Designing a minibinder against an IS200/IS605 family transposase

A phenylalanine on a strand of the target, a bacterial IS200/IS605 family transposase, lies amid the hydrophobic side chains of the starting minibinder. All structures and binding effects here are computational predictions, with no experimental measurements behind them.

Target: MENANKSSSNAVYNIKLHIVLVTKYRRETLTPELLDYLKEAFADCLAAWRCNLVEFGGEPDHVHLLVDIHPALDISVLINNLKTASARRARNRFTEHIAAFYKKPQFWHRAYFVGSVGGVTLETVRAYVDAQGTEEHARKTVAKANGSGSPITRPPA

Starting binder: DEDEESAEAFVKSMAKFLENVDNLEDLEFKFDDDSPSSKKLQKEAKEAFKALKKAGGSLLDYALVMLAAFELAEEEDDEDQ

The predicted pose of the binder on its target:
């Protein structure tokens, strides 16, 4: 685990995100050479946003990115820029290859997955917020259902 | 068959990466657009992950939902290419 307690901007936290991008129609467009180029393109784009590409992996029809970001970033805006910049660079560099797969200027699927990973500080905060809502709900449910021997419990109705 | 093999490879790859996601129920299926159909699919994927969490679903189950979500989004949008 990296030093998750260090501030990187005005925030106390670093966030790690797992991003999955899939090629349009899951076409097997991503050759090893194209994947190497995409890794560079993603790293360049993230650096411009003062973020970091931690890990990159790919298969013929999808890529996985593990990224470090500032907590204040709009994740959807960041990912939209990653997709737009990488697709543009890929089409410029591998024009004929990509044209064999797509007749419009398409590359990535319009949808993607994003999830948080391994960030101790931010994930602790998220878990705390979720637990607060869930805990309130659970305590109300337990009290109603004659709780786990908490106070004044009664047989369930 | 290459389609079945490709889907299996996709699912295995997804399951491996999901090992690093702390709150699988919080995986977000997001879109480049804000269309009503995109918002519906986004909500349905989130509900599916929450249901898997409650049911004790495996990483493979999550990966299968991911594959299905991409396929469904393609079927609703731009299939004629």
């Amino acid at each position: 685990m990296e030093n998750a307690n260090k501030s990187s901007s005005n925030a106390v936290y670093n966030i790690k995100l797992h991003i999955v991008l899939v090629t349009k129609y899951r076409r097997e467009t991503l050759t090893p050479e194209l994947l190497d180029y995409l890794k560079e393109a993603f790293a360049d784009c993230l650096a411009a946003w003062r973020c970091n590409l931690v890990e990159f992996g790919g298969e013929p029809d999808h890529v996985h990115l593990l990224v470090d970001i500032h907590p204040a970033l709009d994740i959807s805006v960041l990912i939209n820029n990653l997709k737009t910049a990488s697709a543009r660079r890929a089409r410029n560099r591998f024009t004929e290859h990509i044209a064999a797969f797509y007749k419009k200027p398409q590359f990535w699927h319009r949808a993607y997955f994003v999830g948080s990973v391994g960030g101790v500080t931010l994930e602790t905060v998220r878990a705390y917020v979720d637990a607060q809502g869930t805990e309130e709900h659970a305590r109300k449910t337990v009290a109603k259902a004659n709780g786990s021997g908490s106070p004044i419990t009664r047989p369930p109705a | 068959d290459e389609d079945e093999e490709s889907a299996e490879a996709f699912v295995k790859s997804m399951a491996k990466f999901l090992e690093n996601v702390d709150n699988l129920e919080d995986l977000e299926f997001k879109f480049d657009d804000d269309s009503p159909s995109s918002k519906k699919l986004q909500k349905e994927a989130k509900e599916a992950f929450k249901a898997l969490k409650k049911a004790g679903g495996s990483l493979l189950d999550y990966a299968l939902v991911m594959l299905a979500a991409f396929e469904l989004a393609e079927e609703e949008d731009d299939e004629d290419q």

That residue is the target's Phe113. The binder's strand pairs with the backbone on either side of it, while helix 1 covers a histidine-rich patch and helix 3 reaches basic loops. Edits always refer to the binder, and each mutant is compared with the parent sequence, the best design up to that point.

1. Suppose someone swaps in S13Y/M66V. Would that be an upgrade for binding? Prediction: no, a downgrade. Binder Ser13, in helix 1, hydrogen-bonds to target His62, whereas the bulkier tyrosine rests against target Glu59 instead. In helix 3, Val66 still meets target Phe113, as methionine does. The missing hydrogen bond may matter, but the edits are not tested separately.

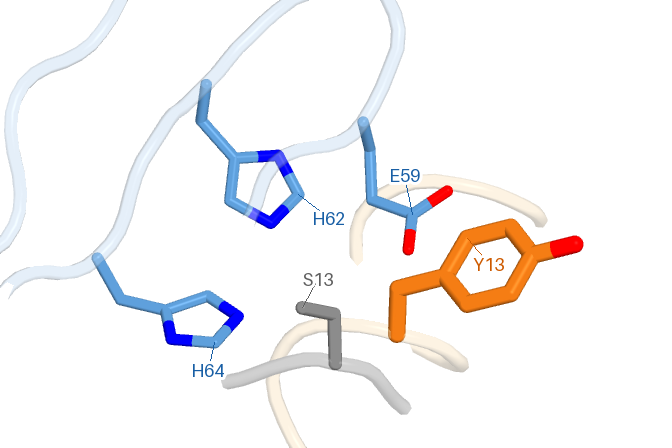
S13Y beside target Glu59, His62 and His64, with the old side chain gray, the new one orange and target residues blue. The close-ups each come from a single predicted structure, whose polar contacts are dashed; the description keeps to bonds found in a majority of the models.

2. Does the D22N/F29R mutant show enhanced affinity over the parent sequence? Prediction: no, greatly diminished, and the complex cannot be modelled reliably. The binder's loop residue Asp22 only grazes the target, but its strand residue Phe29 lies against target Ala111 and Phe113. A charged arginine plausibly suits that nonpolar surface poorly.

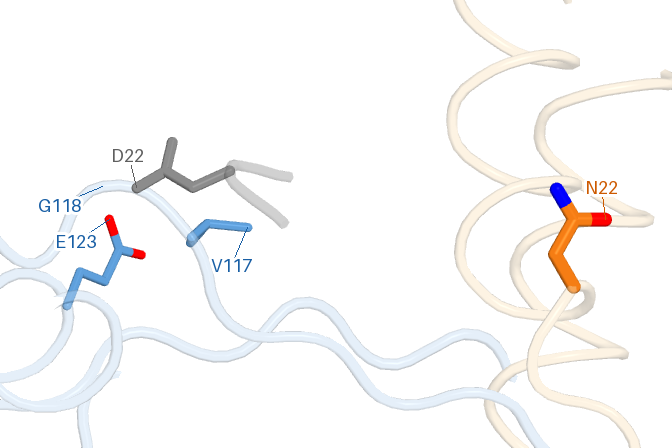
D22N, laid onto the parent's pose, near target Val117, Gly118 and Glu123.

3. How would binding shift if the binder took on F17H/F31R? Prediction: it would likely weaken. In helix 1, Phe17 covers target His18 and His64, while histidine keeps only His64. On the strand, Arg31 puts a positive charge beside target Arg110, where phenylalanine offers a neutral face. Reduced coverage and repulsion could both contribute.

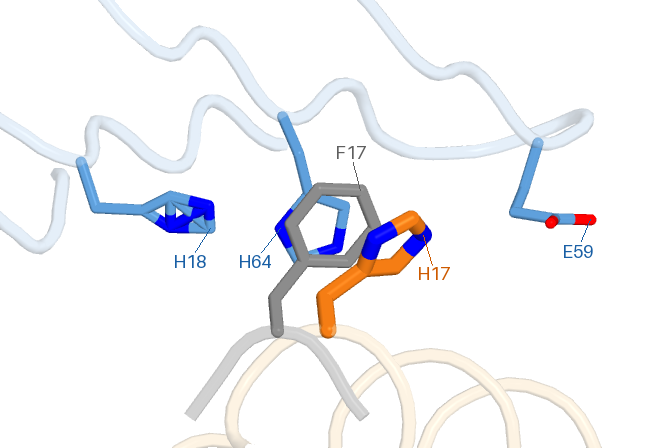
F17H with target His18, Glu59 and His64.

4. Would swapping in D26Y/F31A be an upgrade? Prediction: no, a step down. Binder loop residue Asp26 has little contact here, and tyrosine reaches target Thr121. Ala31, however, hardly reaches target Arg110 and Ala111, suggesting that alanine is too small to replace the ring.

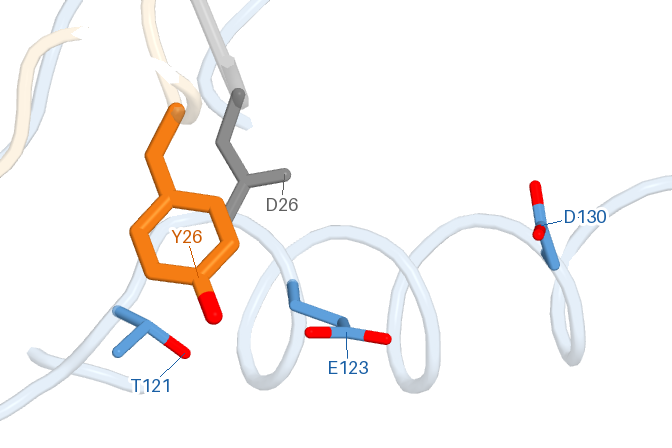
D26Y with target Thr121, Glu123 and Asp130.

5. Is affinity enhanced in the E28Y/E71P mutant? Prediction: no, sharply diminished, with no dependable binding arrangement. Binder Glu28 pairs backbone to backbone with target Val114, and binder Glu71 forms a salt bridge with target Arg26. Proline removes that charge and may also distort helix 3.

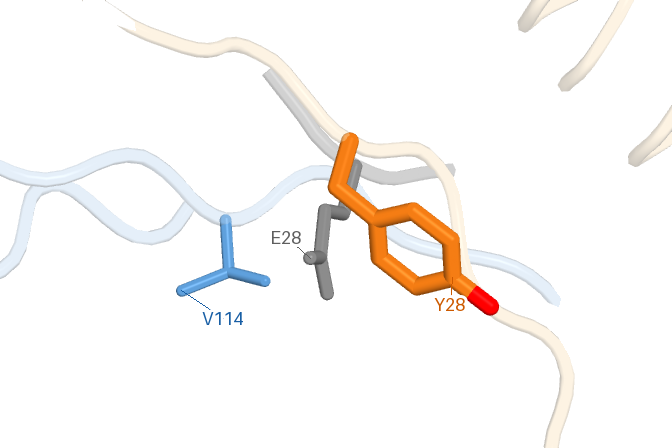
E28Y, laid onto the parent's pose, beside target Val114.

6. How would binding respond to M14A/E28I? Prediction: it would likely weaken greatly, and the binder's placement becomes uncertain. Met14 in helix 1 rests on target Val20 and His62, where alanine could leave a gap. Isoleucine can in principle keep the backbone bond from Glu28 to target Val114, so that contact alone does not explain the result.

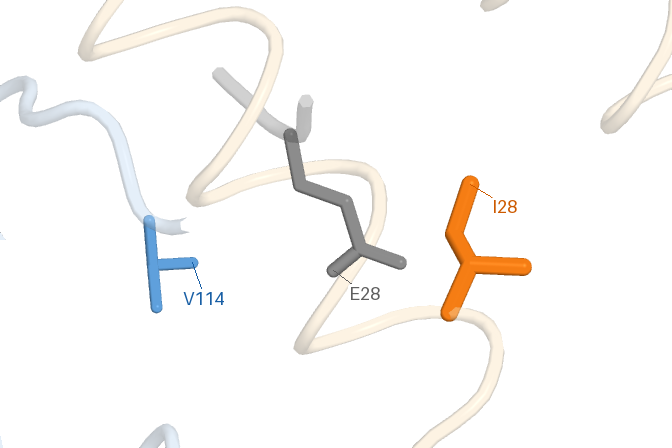
E28I, laid onto the parent's pose, beside target Val114.

7. Suppose the binder gets L18F/F70M. Is that an upgrade? Prediction: no, a large downgrade, with a shifted pose. Binder position 18, in helix 1, has no lasting target contact in either form. Phe70 in helix 3 spans target Val22, His109, Ala111, Tyr112 and Phe113, but methionine retains only Val22 and His109. A flexible chain seems a poor substitute for the broad ring.

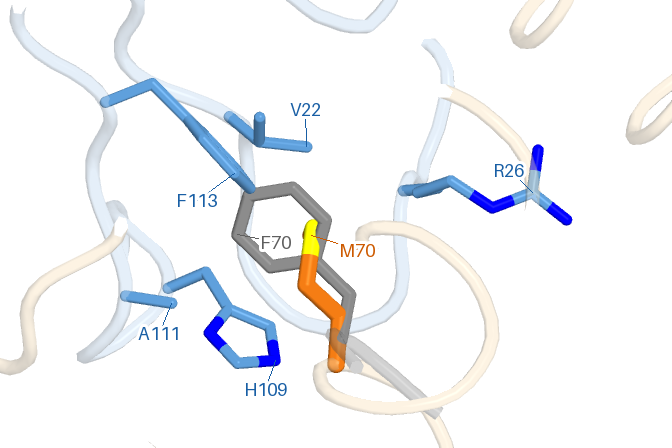
F70M, with the old binder laid onto the new pose, among target Val22, Arg26, His109, Ala111 and Phe113.

8. Does F29H/E74M enhance affinity over the parent sequence? Prediction: no, it is much diminished, and no convincing complex emerges. Histidine puts a smaller, more polar ring where binder Phe29 meets target Ala111 and Phe113. In helix 3, methionine cannot reproduce the side-chain hydrogen bonds from Glu74 to target His109 and the Tyr25 backbone. Either change could be responsible.

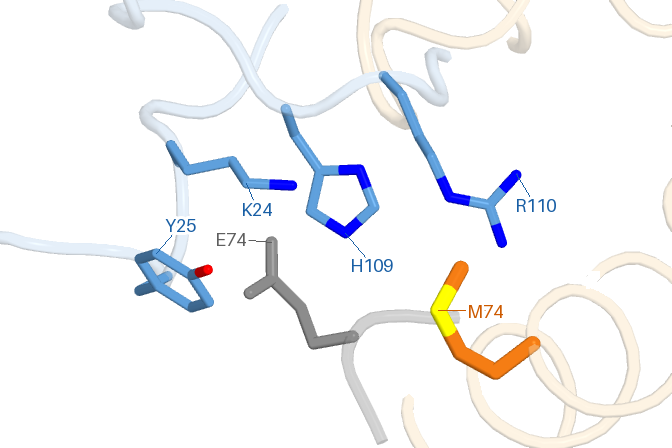
E74M, laid onto the parent's pose, near target Lys24, Tyr25, His109 and Arg110.

9. How would binding shift with M14F/F17S? Prediction: it would likely weaken considerably. Binder Phe14 keeps methionine's contacts and adds target His64. Binder Ser17 hydrogen-bonds to target His18 and His64, which the old ring covers. The contacts do not readily explain the loss, though new hydrogen bonds may not repay the removal of nonpolar surface.

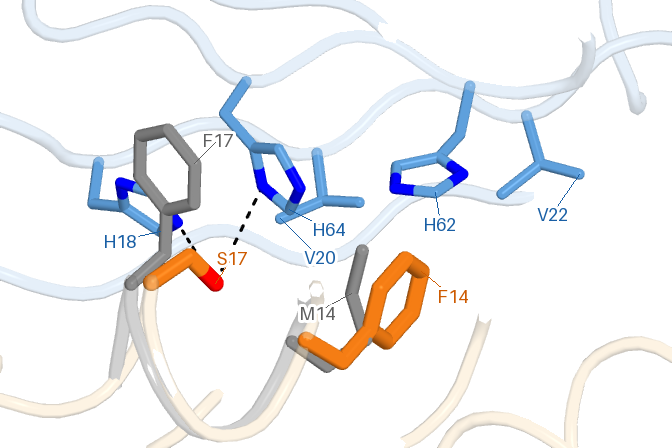
M14F/F17S with target His18, Val20, Val22, His62 and His64.

10. Would a swap to F10Q/S38R upgrade binding? Prediction: no, a steep downgrade. In helix 1, Phe10 nestles against target Val22, Arg26 and His62, while glutamine instead hydrogen-bonds to the target's Arg26 and Glu28. In helix 2, Arg38 replaces serine's hydrogen bond to target Arg110 with a nearby like charge. Lost packing and repulsion are both plausible causes.

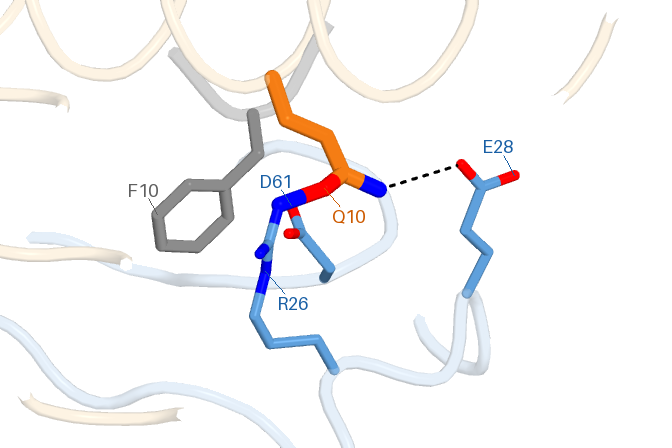
F10Q, with the old binder laid onto the new pose, near target Arg26, Glu28 and Asp61.

11. Does the L41Y/E74H mutant show enhanced affinity? Prediction: no, diminished. Leu41 in helix 2 only brushes target Arg110, and tyrosine finds no stable partner. Binder His74 loses glutamate's hold on target Tyr25 and His109, and a new salt bridge from binder Glu75 to target Lys24 apparently does not compensate.

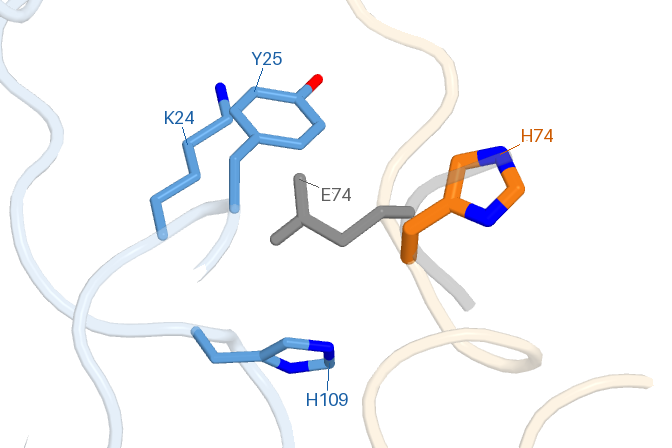
E74H with target Lys24, Tyr25 and His109.

12. How would binding shift if the binder took on F31I/D77E? Prediction: it would probably strengthen, so this mutant becomes the parent sequence. Binder Ile31 stays against target Arg110 but lets go of Ala111. In this model, Glu77 in helix 3 lacks aspartate's salt bridges to target Lys24 and Arg110. These local changes do not explain the gain, although a new salt bridge from binder Glu28 to target Arg126 may help.

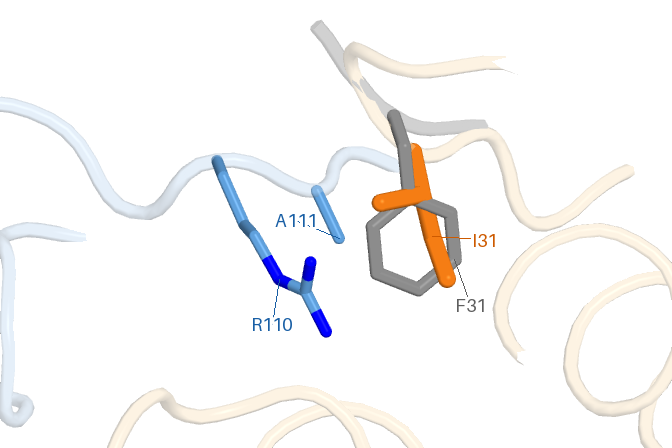
F31I with target Arg110 and Ala111.

13. Suppose someone swaps in A7G/A73G. Would that be an upgrade? Prediction: no, more of a wash, and the parent sequence stays. Binder position 7, in helix 1, skims target Arg26 either way. Position 73, in helix 3, bonds to target Arg110 through its backbone, which glycine preserves. Neither methyl group appears to add much.

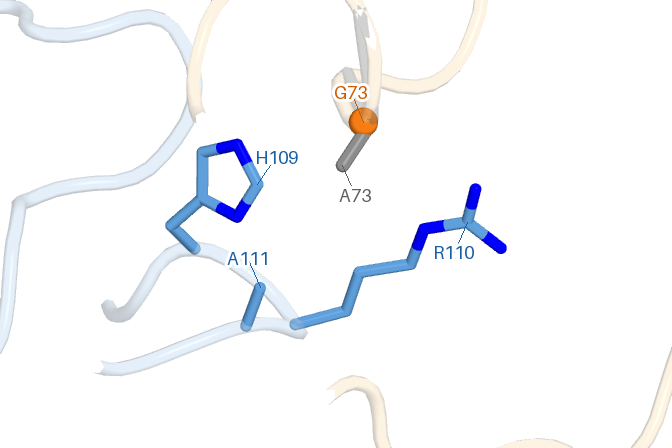
A73G with target His109, Arg110 and Ala111.

14. Is affinity enhanced by F70Y/E77L? Prediction: no, greatly diminished. Binder Tyr70 keeps most of phenylalanine's contacts and hydrogen-bonds to the backbone of target Val20, but loses Ala111. Binder Leu77 gains a backbone bond to target Arg110, while binder Glu74 loses a salt bridge to target Lys24. The size of the drop is not obvious from these contacts. Burying a hydroxyl or removing an acid near basic loops may be costly.

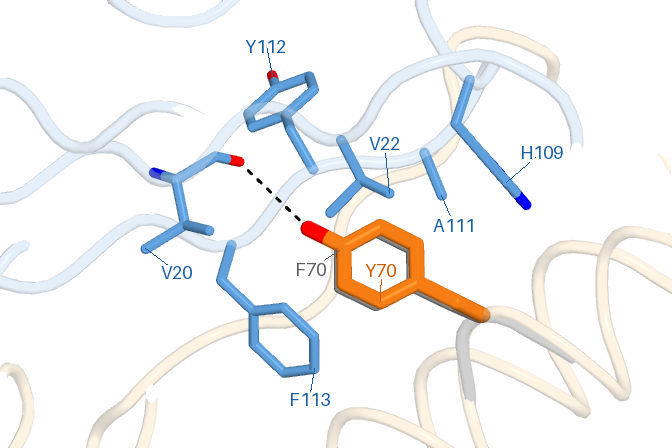
F70Y among target Val20, Val22, His109, Ala111, Tyr112 and Phe113.

15. What would A69G/E75Q do to binding? Prediction: it would likely weaken. Both positions are in helix 3. Gly69 loses alanine's contact with target Phe113, and Gln75 loses glutamate's salt bridge to target Lys24 and contact with Arg110. The bridge from binder Glu74 to Lys24 also disappears, so both packing and charge pairing may suffer.

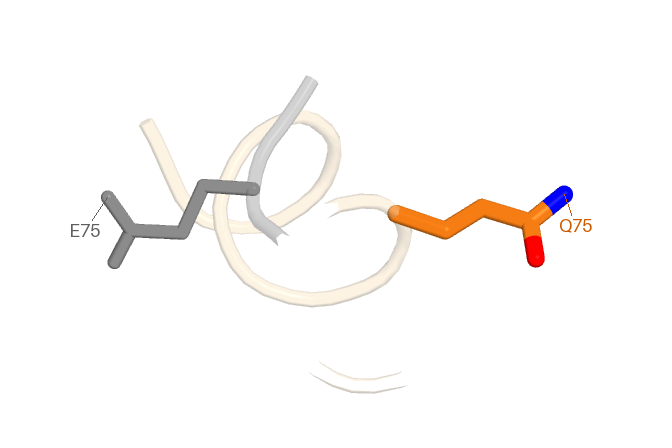
E75Q, with the old binder laid onto the new pose and no target residue close enough to draw.

16. Would swapping in L27M/E74Q be an upgrade? Prediction: yes, an upgrade, and both edits enter the parent sequence. On the binder's strand, Met27 meets target Phe113 as leucine does. Binder Gln74 trades a salt bridge to target Lys24 for a hydrogen bond and still rests on Tyr25, though its hydrogen bonds to Tyr25 and His109 go. Elsewhere, binder Ser13 gains target Glu59 and binder Met66 gains target Val20. The benefit may come from this wider adjustment, and neither edit can be credited alone.

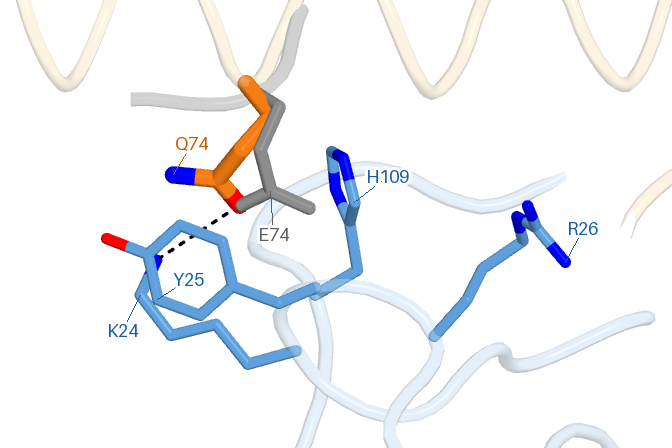
E74Q with target Lys24, Tyr25, Arg26 and His109.

17. Does the D26P/L67A mutant show enhanced affinity over the parent sequence? Prediction: no, strongly diminished, and the pose moves. In this parent, binder Asp26 hydrogen-bonds to target Ser116 and the Leu122 backbone and touches Thr121. Proline keeps none of this. In helix 3, Ala67 scarcely reaches target Arg26, which leucine leans on. Losing both supports may explain the movement.

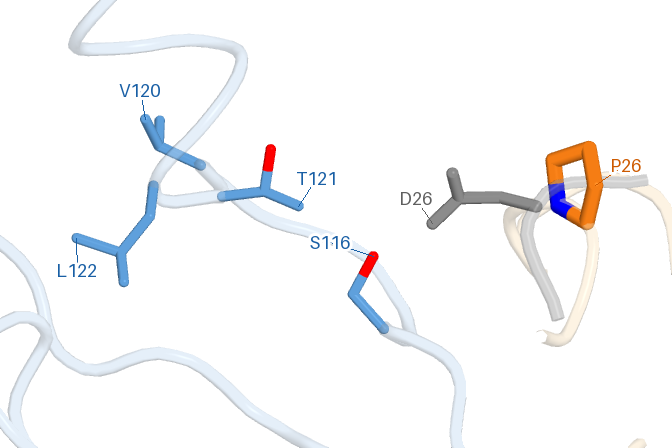
D26P with target Ser116, Val120, Thr121 and Leu122.

The best design overall is mutant 16, which carries L27M/F31I/E74Q/D77E. It is predicted to bind far better than the starting binder, with a confidently modelled interface.

Final binder: DEDEESAEAFVKSMAKFLENVDNLEDMEFKIDDDSPSSKKLQKEAKEAFKALKKAGGSLLDYALVMLAAFELAQEEEDEDQ

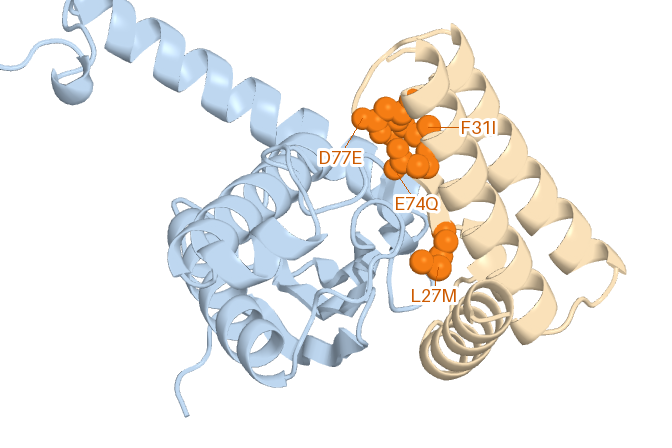
The final complex, with the target pale blue, the binder pale orange and side chains that differ from the start shown as orange spheres.

What does this target want from a binder? Because edits come in pairs, single-position preferences remain inferences. The predictions favor a hydrophobic cluster around target Phe113, made of binder Met27, Phe29, Phe49, Met66, Ala69 and especially the wide-reaching Phe70. They also favor binder Phe10, Met14 and Phe17 over the target's valines and histidines, with a small polar Ser13 alongside. The binder's strand pairs with target Val114 and Tyr112 through Glu28 and Lys30, and a sizeable nonpolar residue such as Ile31 suits the spot beside target Arg110.

At the rim, the predictions favor acids and hydrogen-bonding side chains. In the final model, binder Asp26 bonds to target Ser116, binder Glu28 pairs with target Arg126, and binder Gln74 bonds to target Lys24. Binder Glu77 now bridges target Lys24 and Arg110, and binder Asp33 also pairs with Arg110. The predictions disfavor positive charge near target Arg110, polar replacements for the binder's Phe10, Phe17, Phe29 and Phe70, and proline at binder positions 26 and 71.